Scientist: One lysine on a helix of our target, the arsenical resistance operon repressor, sits against two aspartates and a phenylalanine of the starting nanobody. The target sequence is: MREPLNATSAIEMAARFKALADPVRLQLLSSVASHAGGEACVCDISARVEVSQPTISHHLKVLRDAGLLTSQRRASWVYYAVVPAALNALSTLLSVQADTAPTAGAPA

The nanobody starts as: QVQLVESGGGLVQAGGSLRLSCAASGRTLDTGVMGWFRQAPGKERDIVAAIFLGDGDTYYADSVKGRFTISRDNAKNTVYLQMNSLKPEDTAVYYCNALNLGYTDDDTGDSWGQGTQVTVSS

Folding the sequences together gives this model.
Amino acid sequence: MREPLNATSAIEMAARFKALADPVRLQLLSSVASHAGGEACVCDISARVEVSQPTISHHLKVLRDAGLLTSQRRASWVYYAVVPAALNALSTLLSVQADTAPTAGAPA
Amino acid sequence: QVQLVESGGGLVQAGGSLRLSCAASGRTLDTGVMGWFRQAPGKERDIVAAIFLGDGDTYYADSVKGRFTISRDNAKNTVYLQMNSLKPEDTAVYYCNALNLGYTDDDTGDSWGQGTQVTVSS
Repeated sequence: MREPLNATSAIEMAARFKALADPVRLQLLSSVASHAGGEACVCDISARVEVSQPTISHHLKVLRDAGLLTSQRRASWVYYAVVPAALNALSTLLSVQADTAPTAGAPA
Repeated sequence: QVQLVESGGGLVQAGGSLRLSCAASGRTLDTGVMGWFRQAPGKERDIVAAIFLGDGDTYYADSVKGRFTISRDNAKNTVYLQMNSLKPEDTAVYYCNALNLGYTDDDTGDSWGQGTQVTVSS
């Protein structure tokens, strides 16, 4: 069994859920995660969402500050990448029976 | 890149009040989570209060609920901790920090300031 979240971890996790509680931010995160290697340049991210560039920049900052994305300059472009450990932690927290969960042949 | 400076500590009698300030430079405090932590001698650093900067939601440790209030002033880029009904067990060095929300970005996790000493005499 996983250990219960301590207060700091719970606050960090809550911040991640708050960052995800926005349709545009969900679209942006999903878009980055869908790219090969879990990363995309800001130009590709911007082209897929019907919002202004300042709005996109703000949303990406929210996701990054919640620990869901990292950013890296490569030449003249900024790339955003999902943080797999942060996404896995959210998935694990939400899973019931995350340790030795039954798999095949036992739907309930 | 983010510089956080704590201030407002001091010596106060039990039952008294202090207001701590956490001034940020190098980055606007408009997103993420800011926390106040405290560390008494020989103890681990523990979270005391947090504020979610996007929506203003707050968190308080049970030991300070009803006595401490975290707030922020966007115009001053500053987060505050109002401490009322202070007790000797509140004696500690108080720190503010942005909570490190990822496993890959530790510029905030290693950016602890000097803190501000709060001493509550009986």

Colleague: That lysine is K18, beside the target's nonpolar I11, A14 and A15. Positions are counted straight along each chain, not by an antibody scheme. All the structures and binding effects here come from computation, not measurement.

Scientist: The first round is R27S/D57S. In the nanobody's CDR1, R27 forms a salt bridge with target D65 but lies near the like-charged K61. In CDR2, D57 pairs with target K18. What happens?

Colleague: The pair is predicted to be strongly deleterious, with no reliable binding pose. Serine can replace neither salt bridge, though we can't tell which loss matters more. The starting design remains the parent, the best so far, on which each round builds.

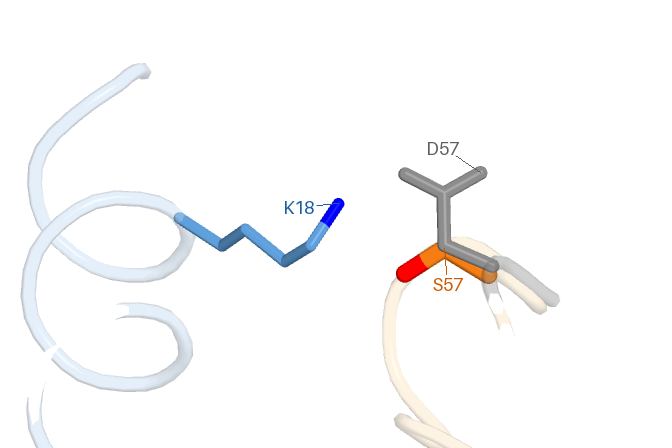
D57S is overlaid on the parent's pose near K18, with the old side chain gray, the new one orange and the target's residues blue. Only one of the repeated predictions is pictured each time, with dashes for its possible hydrogen bonds; the discussion ignores those that don't recur across predictions.

Scientist: What about T104M in CDR3, where threonine only grazes target T70?

Colleague: That is predicted to be neutral. Methionine reaches target R64 and D65, but a flexible, nonpolar chain probably gains little against charged residues. The swap isn't kept.

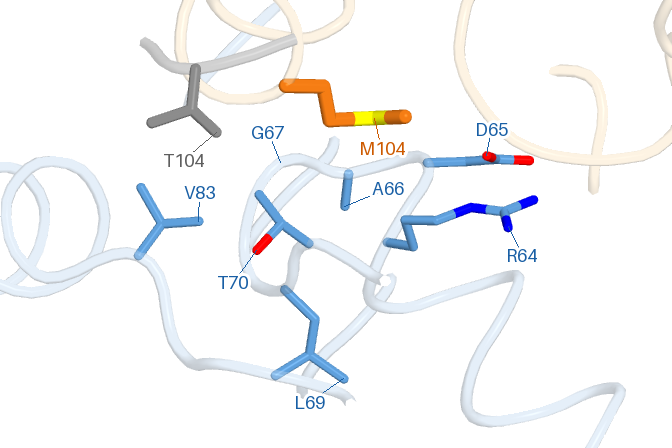
T104M is shown with target R64, D65 and T70.

Scientist: Next is G32T/D57Q/L101P/T104D. G32 brushes target D65, D57 holds K18, L101 has no steady contact, and T104 skims T70.

Colleague: This set is predicted to be highly deleterious, and its placement is uncertain. Glutamine lacks the charge that suits K18, while proline could distort CDR3, but no single swap can be blamed.

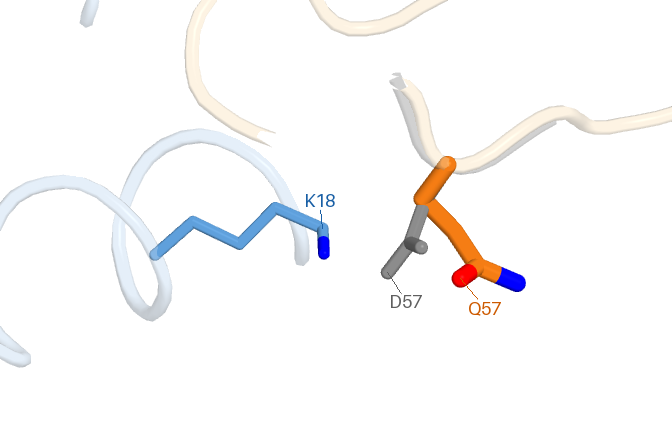
D57Q is laid onto the parent's pose beside target K18.

Scientist: And D57L alone, replacing the aspartate that packs and pairs with target K18?

Colleague: It is predicted to be deleterious. Leucine makes no lasting contact, and the nanobody also loses D55's packing on K18 and framework I47's on I11. Similar bulk apparently can't substitute for negative charge.

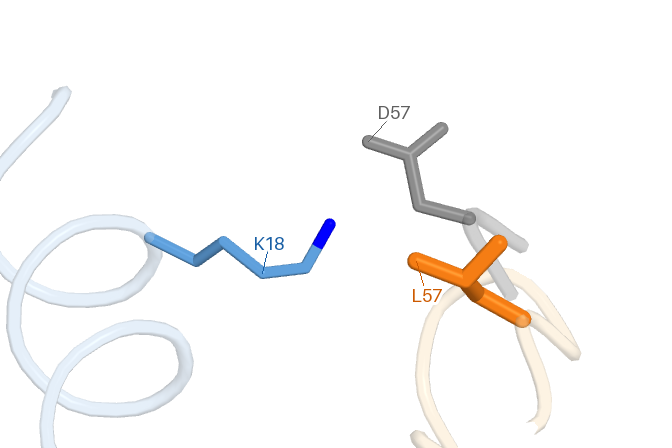
D57L appears next to target K18.

Scientist: Consider F52I/D55R/L99I/L101T. F52 covers target I11, A14, A15 and K18, and D55 also bridges to K18. L99 rests on I11 and E12, while L101 makes no regular contact.

Colleague: Together they are predicted to be severely deleterious, leaving no trustworthy pose. Losing the broad ring and facing a lysine with arginine are both plausible causes.

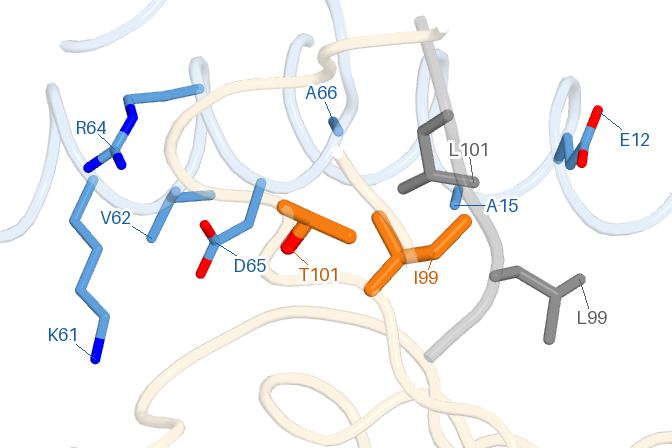
L99I and L101T are overlaid on the parent's pose near target E12, A15 and D65.

Scientist: How about F52W/Y103Q? F52 lies across the target helix from I11 to K18, and Y103 in CDR3 contacts target A85 and A86.

Colleague: The combination is predicted to be deleterious, with no dependable pose. Tryptophan may fit the helix less well, or glutamine may give up useful packing.

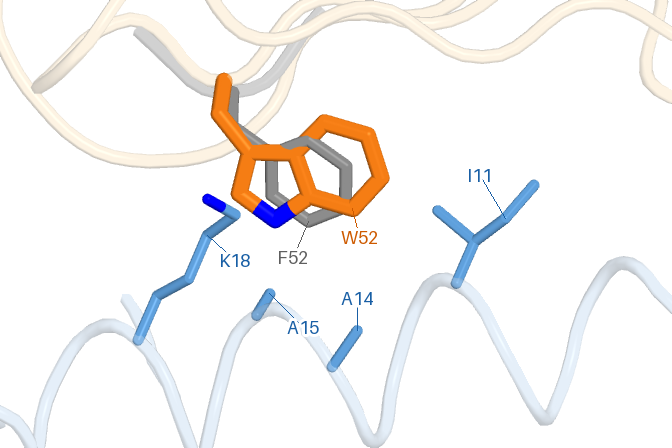
F52W is shown against target I11, A14, A15 and K18.

Scientist: Then T31H/F52I/Y103L/T104W. T31 hydrogen-bonds to target D65, F52 covers the helix around A14, Y103 meets A85 and A86, and T104 hardly reaches T70.

Colleague: That is predicted to be strongly deleterious, and the complex is poorly defined. Isoleucine may cover less of the helix than phenylalanine, but all three binding loops change at once.

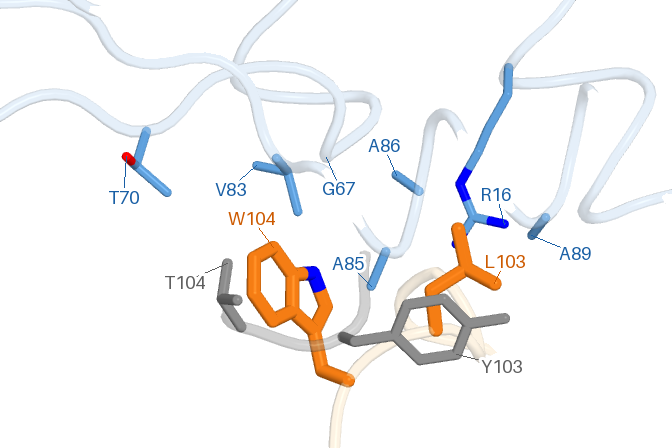
Y103L and T104W are drawn with target T70, V83, A85 and A86.

Scientist: What does D57R do by itself to the position paired with target K18?

Colleague: It is predicted to be highly deleterious, more so than leucine, and no convincing pose emerges. That order makes chemical sense: leucine removes an attraction, while arginine probably adds repulsion.

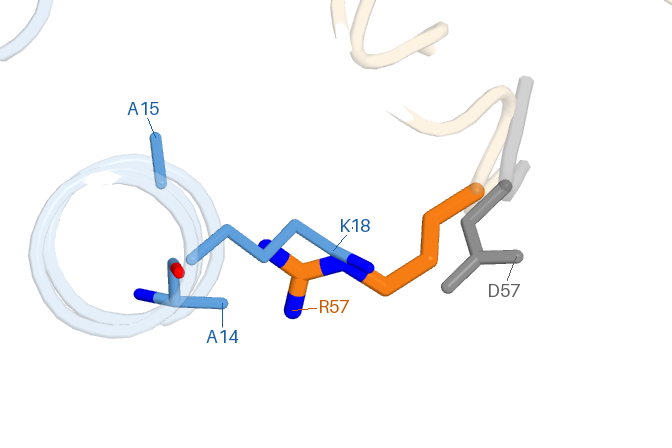
D57R is laid onto the parent's pose near target A14, A15 and K18.

Scientist: Now Y59K/T104D. Y59 in CDR2 sits on target A7 and I11, and T104 lightly touches T70.

Colleague: These swaps are predicted to be severely deleterious, with the docking left uncertain. I suspect lysine is a poor cover for that nonpolar patch, though the new aspartate could contribute.

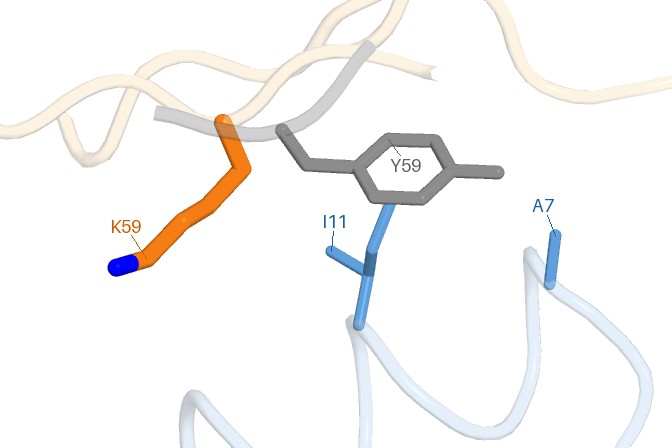
Y59K appears with target A7 and I11.

Scientist: N100 in CDR3 only just meets target E12. What about N100F?

Colleague: The effect is predicted to be neutral, although the ring contacts target E12, A15, R16, D65, A66 and G67. The contacts don't explain why that brings no gain. The starting design is still the parent.

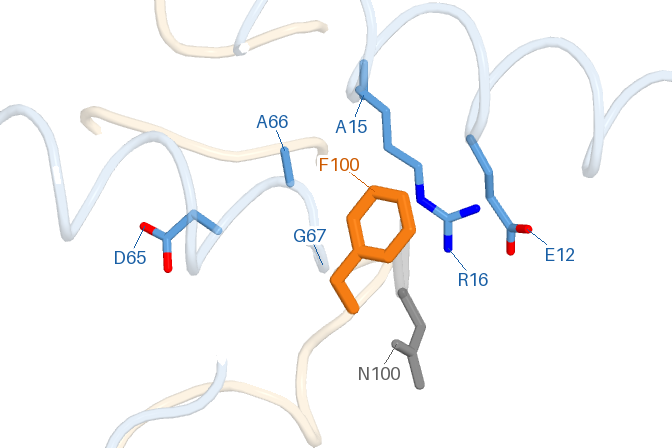
N100F is shown among target E12, A15, R16, D65, A66 and G67.

Scientist: Take D30N/L99F. D30 has a salt bridge to target K61, and L99 lies against I11 and E12.

Colleague: This pair is predicted to be beneficial and gives us a new parent. F99 retains I11 and E12 and adds target T8. N30 only brushes K61, and nanobody V33 loses A15. Wider coverage of the helix by the ring is a plausible reason, but neither swap is tested alone.

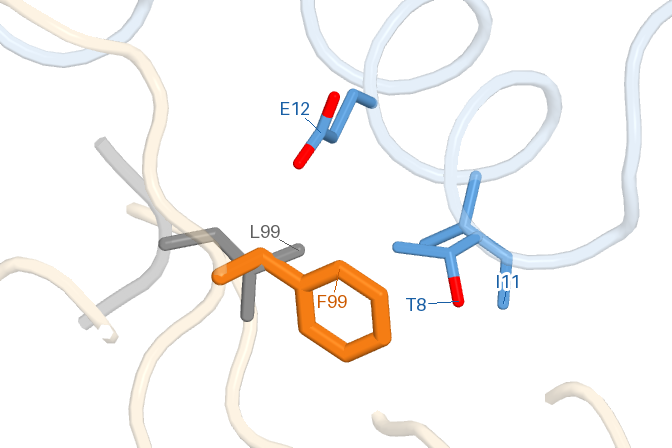
L99F is drawn against target T8, I11 and E12.

Scientist: On that parent comes T31H/Y59V/L101F/Y103S. T31 bonds to target D65, and Y59 covers A7 and I11. L101 now packs against E12, A15 and A66, with a backbone hydrogen bond to R16, and Y103 touches V83.

Colleague: The set is predicted to be strongly deleterious, without a credible pose. Shrinking both tyrosines may cost packing, and histidine may not reproduce threonine's bond.

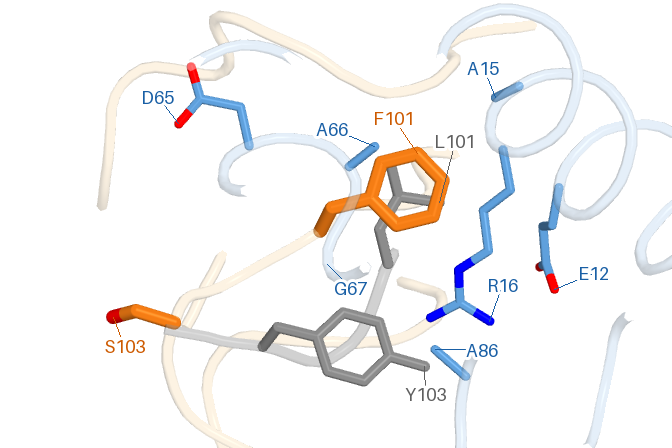
L101F and Y103S are shown near target E12, A15, R16, A66 and A86.

Scientist: And T31I/D55N/F99I/L101F? T31 bonds to target D65, D55 pairs with K18, F99 spans T8, I11 and E12, and L101 sits by E12, A15, R16 and A66.

Colleague: It too is predicted to be highly deleterious, with no settled placement. A hydroxyl, a charge and the ring at 99 all disappear, so the cause could be shared.

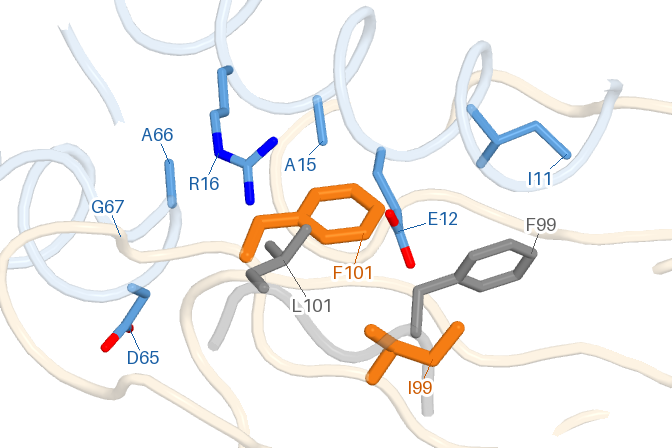
L101F and F99I are overlaid on the parent's pose near target I11, E12, A15 and A66.

Scientist: What of G32P in CDR1? The glycine has no steady contact in this parent.

Colleague: That swap is predicted to be beneficial, and it is carried forward. Proline packs against target D65, while nanobody T31 loses its hydrogen bond to D65 and T104 loses contact with T70. Proline restricts the backbone, so it may hold the loop in a useful shape while adding packing surface.

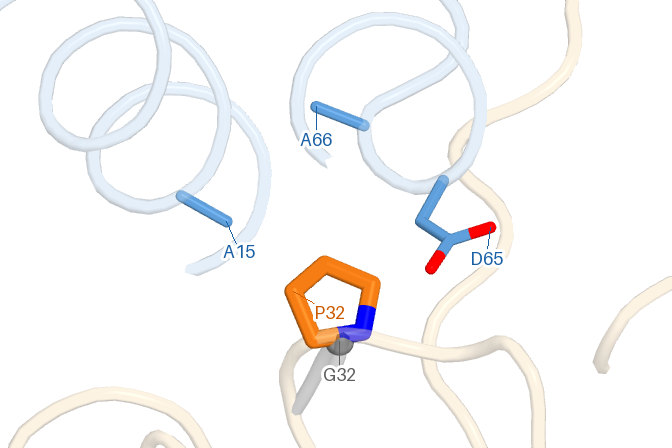
G32P appears with target A15, D65 and A66.

Scientist: Next, M34I/L101F. M34 doesn't consistently touch the target. L101 contacts target E12, A15 and A66, and its backbone bonds to R16.

Colleague: The pair is predicted to be neutral, so the parent stands. I34 also stays off the target. F101 occupies the same patch, packing on R16 without the backbone bond, and nanobody P32 gains A15. Those changes may roughly cancel.

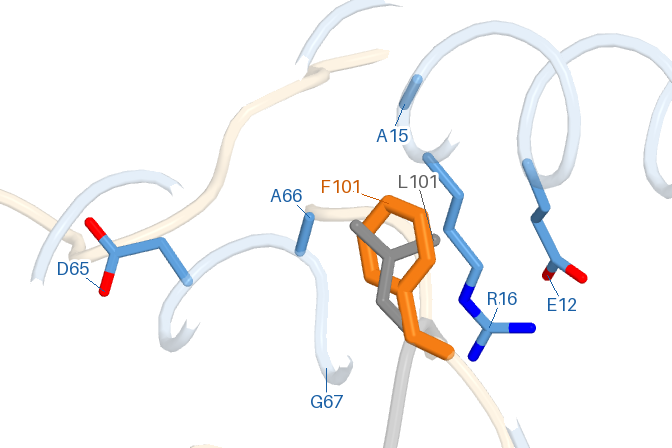
L101F is shown with target E12, A15, R16 and A66.

Scientist: How does N30L/Y59R/F99S/Y103F fare? N30 grazes target K61 and D65, Y59 covers A7 and I11, F99 spans T8, I11 and E12, and Y103 meets V83 and A85.

Colleague: It is predicted to be severely deleterious and yields no reliable pose. Both rings flanking target I11 give way to charged or polar groups, which could explain it, though neither change is isolated.

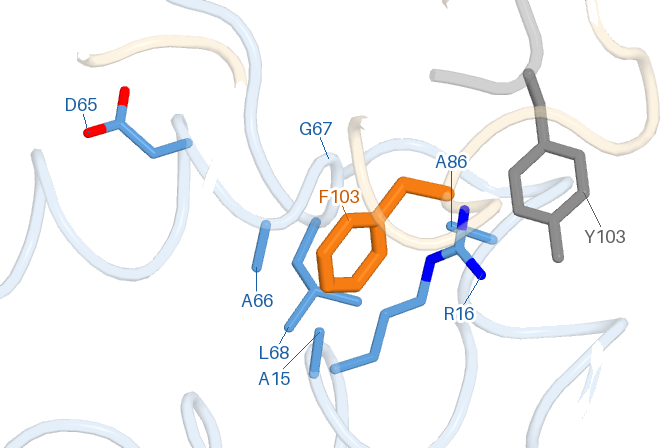
Y103F is laid onto the parent's pose near target R16, G67 and A86.

Scientist: Then R27G/M34I/N100G/L101F. R27 has no steady contact by now, nor does M34. N100 skims target E12, and L101 lies by E12, A15, R16 and A66.

Colleague: This combination is predicted to be beneficial and becomes the parent. F101 packs on that same patch, while G27, I34 and G100 make no lasting contact. Nanobody P32 and V33 gain target A15, though F99 loses E12 and Y103 loses A85. Since M34I/L101F was neutral, one or both glycines seem to matter, perhaps by letting the loops settle around A15.

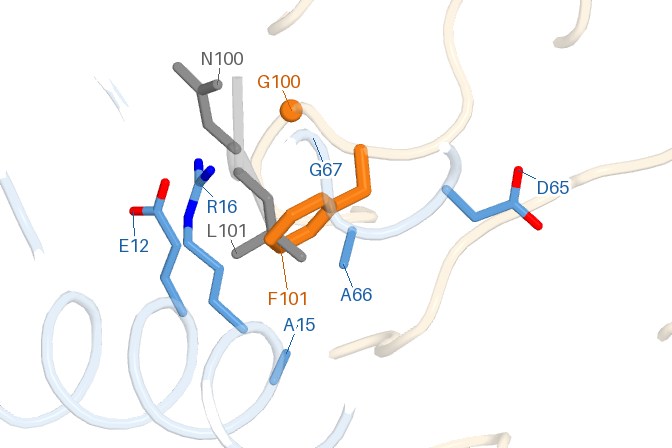
L101F and N100G are shown near target E12, A15, R16 and A66, with the old binder laid onto the new pose.

Scientist: What about F52P/D55S/Y59K/F99I? F52 covers target I11, A14, A15 and K18, D55 pairs with K18, Y59 rests on A7 and I11, and F99 on T8 and I11.

Colleague: That is predicted to be strongly deleterious, with no well-defined complex. It strips the aromatic rings from around I11 and a negative charge from K18, probably undermining both packing and charge pairing.

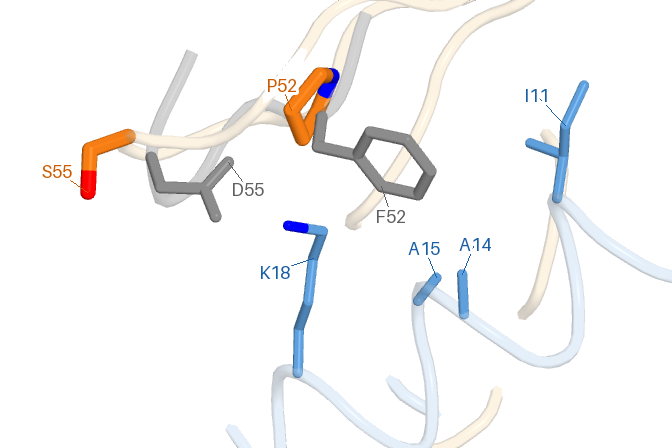
F52P and D55S are overlaid on the parent's pose at target I11, A14, A15 and K18.

Scientist: And N30L/P32T/D55N/F99W? N30 now hydrogen-bonds to target K61, P32 sits on A15 and A66, D55 bridges to K18, and F99 covers T8 and I11.

Colleague: These are predicted to be highly deleterious, and the pose is again uncertain. Leucine can't make the side-chain hydrogen bond, threonine relaxes the loop, asparagine lacks charge and tryptophan may crowd the helix. Any of them could contribute.

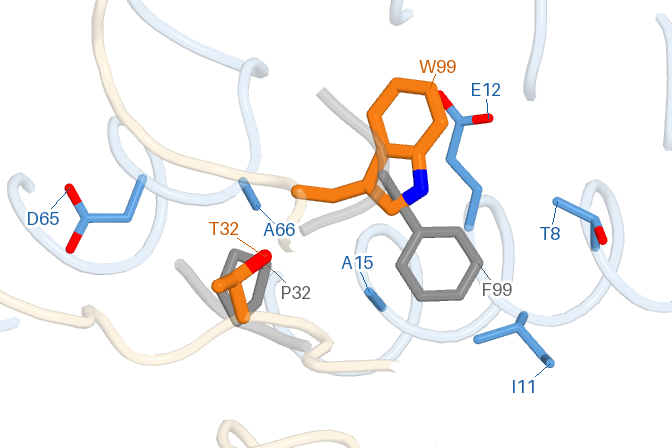
F99W and P32T are laid onto the parent's pose near target T8, I11, A15 and A66.

Scientist: Which design comes out best overall?

Colleague: The one carrying R27G/D30N/G32P/M34I/L99F/N100G/L101F. It has a confidently modelled interface and is predicted to bind far better than the start. Its sequence is: QVQLVESGGGLVQAGGSLRLSCAASGGTLNTPVIGWFRQAPGKERDIVAAIFLGDGDTYYADSVKGRFTISRDNAKNTVYLQMNSLKPEDTAVYYCNAFGFGYTDDDTGDSWGQGTQVTVSS

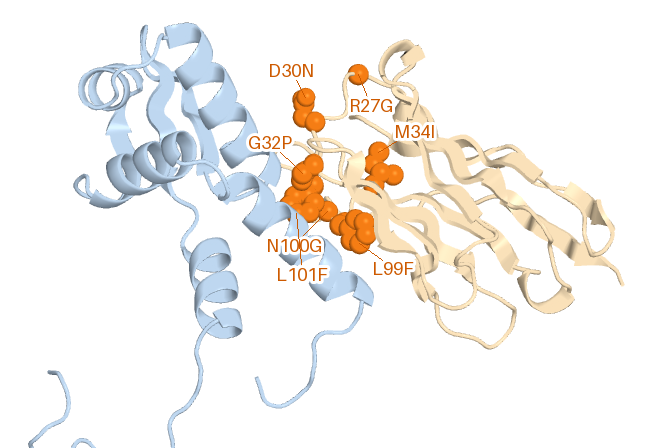
The whole final complex is shown with the target pale blue, the binder pale orange and the side chains that differ from the start as orange spheres.

Scientist: So what does this target want from a binder?

Colleague: The predictions favor negative charge at target K18, supplied by nanobody D55 and D57, with the clearest evidence for D57. They favor aromatic cover along the helix from A7 to K18, through F52, Y59 and F99, supported by framework F37 on target T8 and by I47 and A50 on I11. Around target A15, they favor proline at 32, accompanied by V33 and F101, though that last ring brings no evident gain without the glycines. At the edge, a neutral hydrogen-bonding N30 is enough for target K61.

They argue against a positive or nonpolar side chain at 57. Every variant replacing D55, F52 or Y59 also fares worse, although always alongside other swaps. And extra bulk at 100 or 104 adds contacts without improving predicted binding.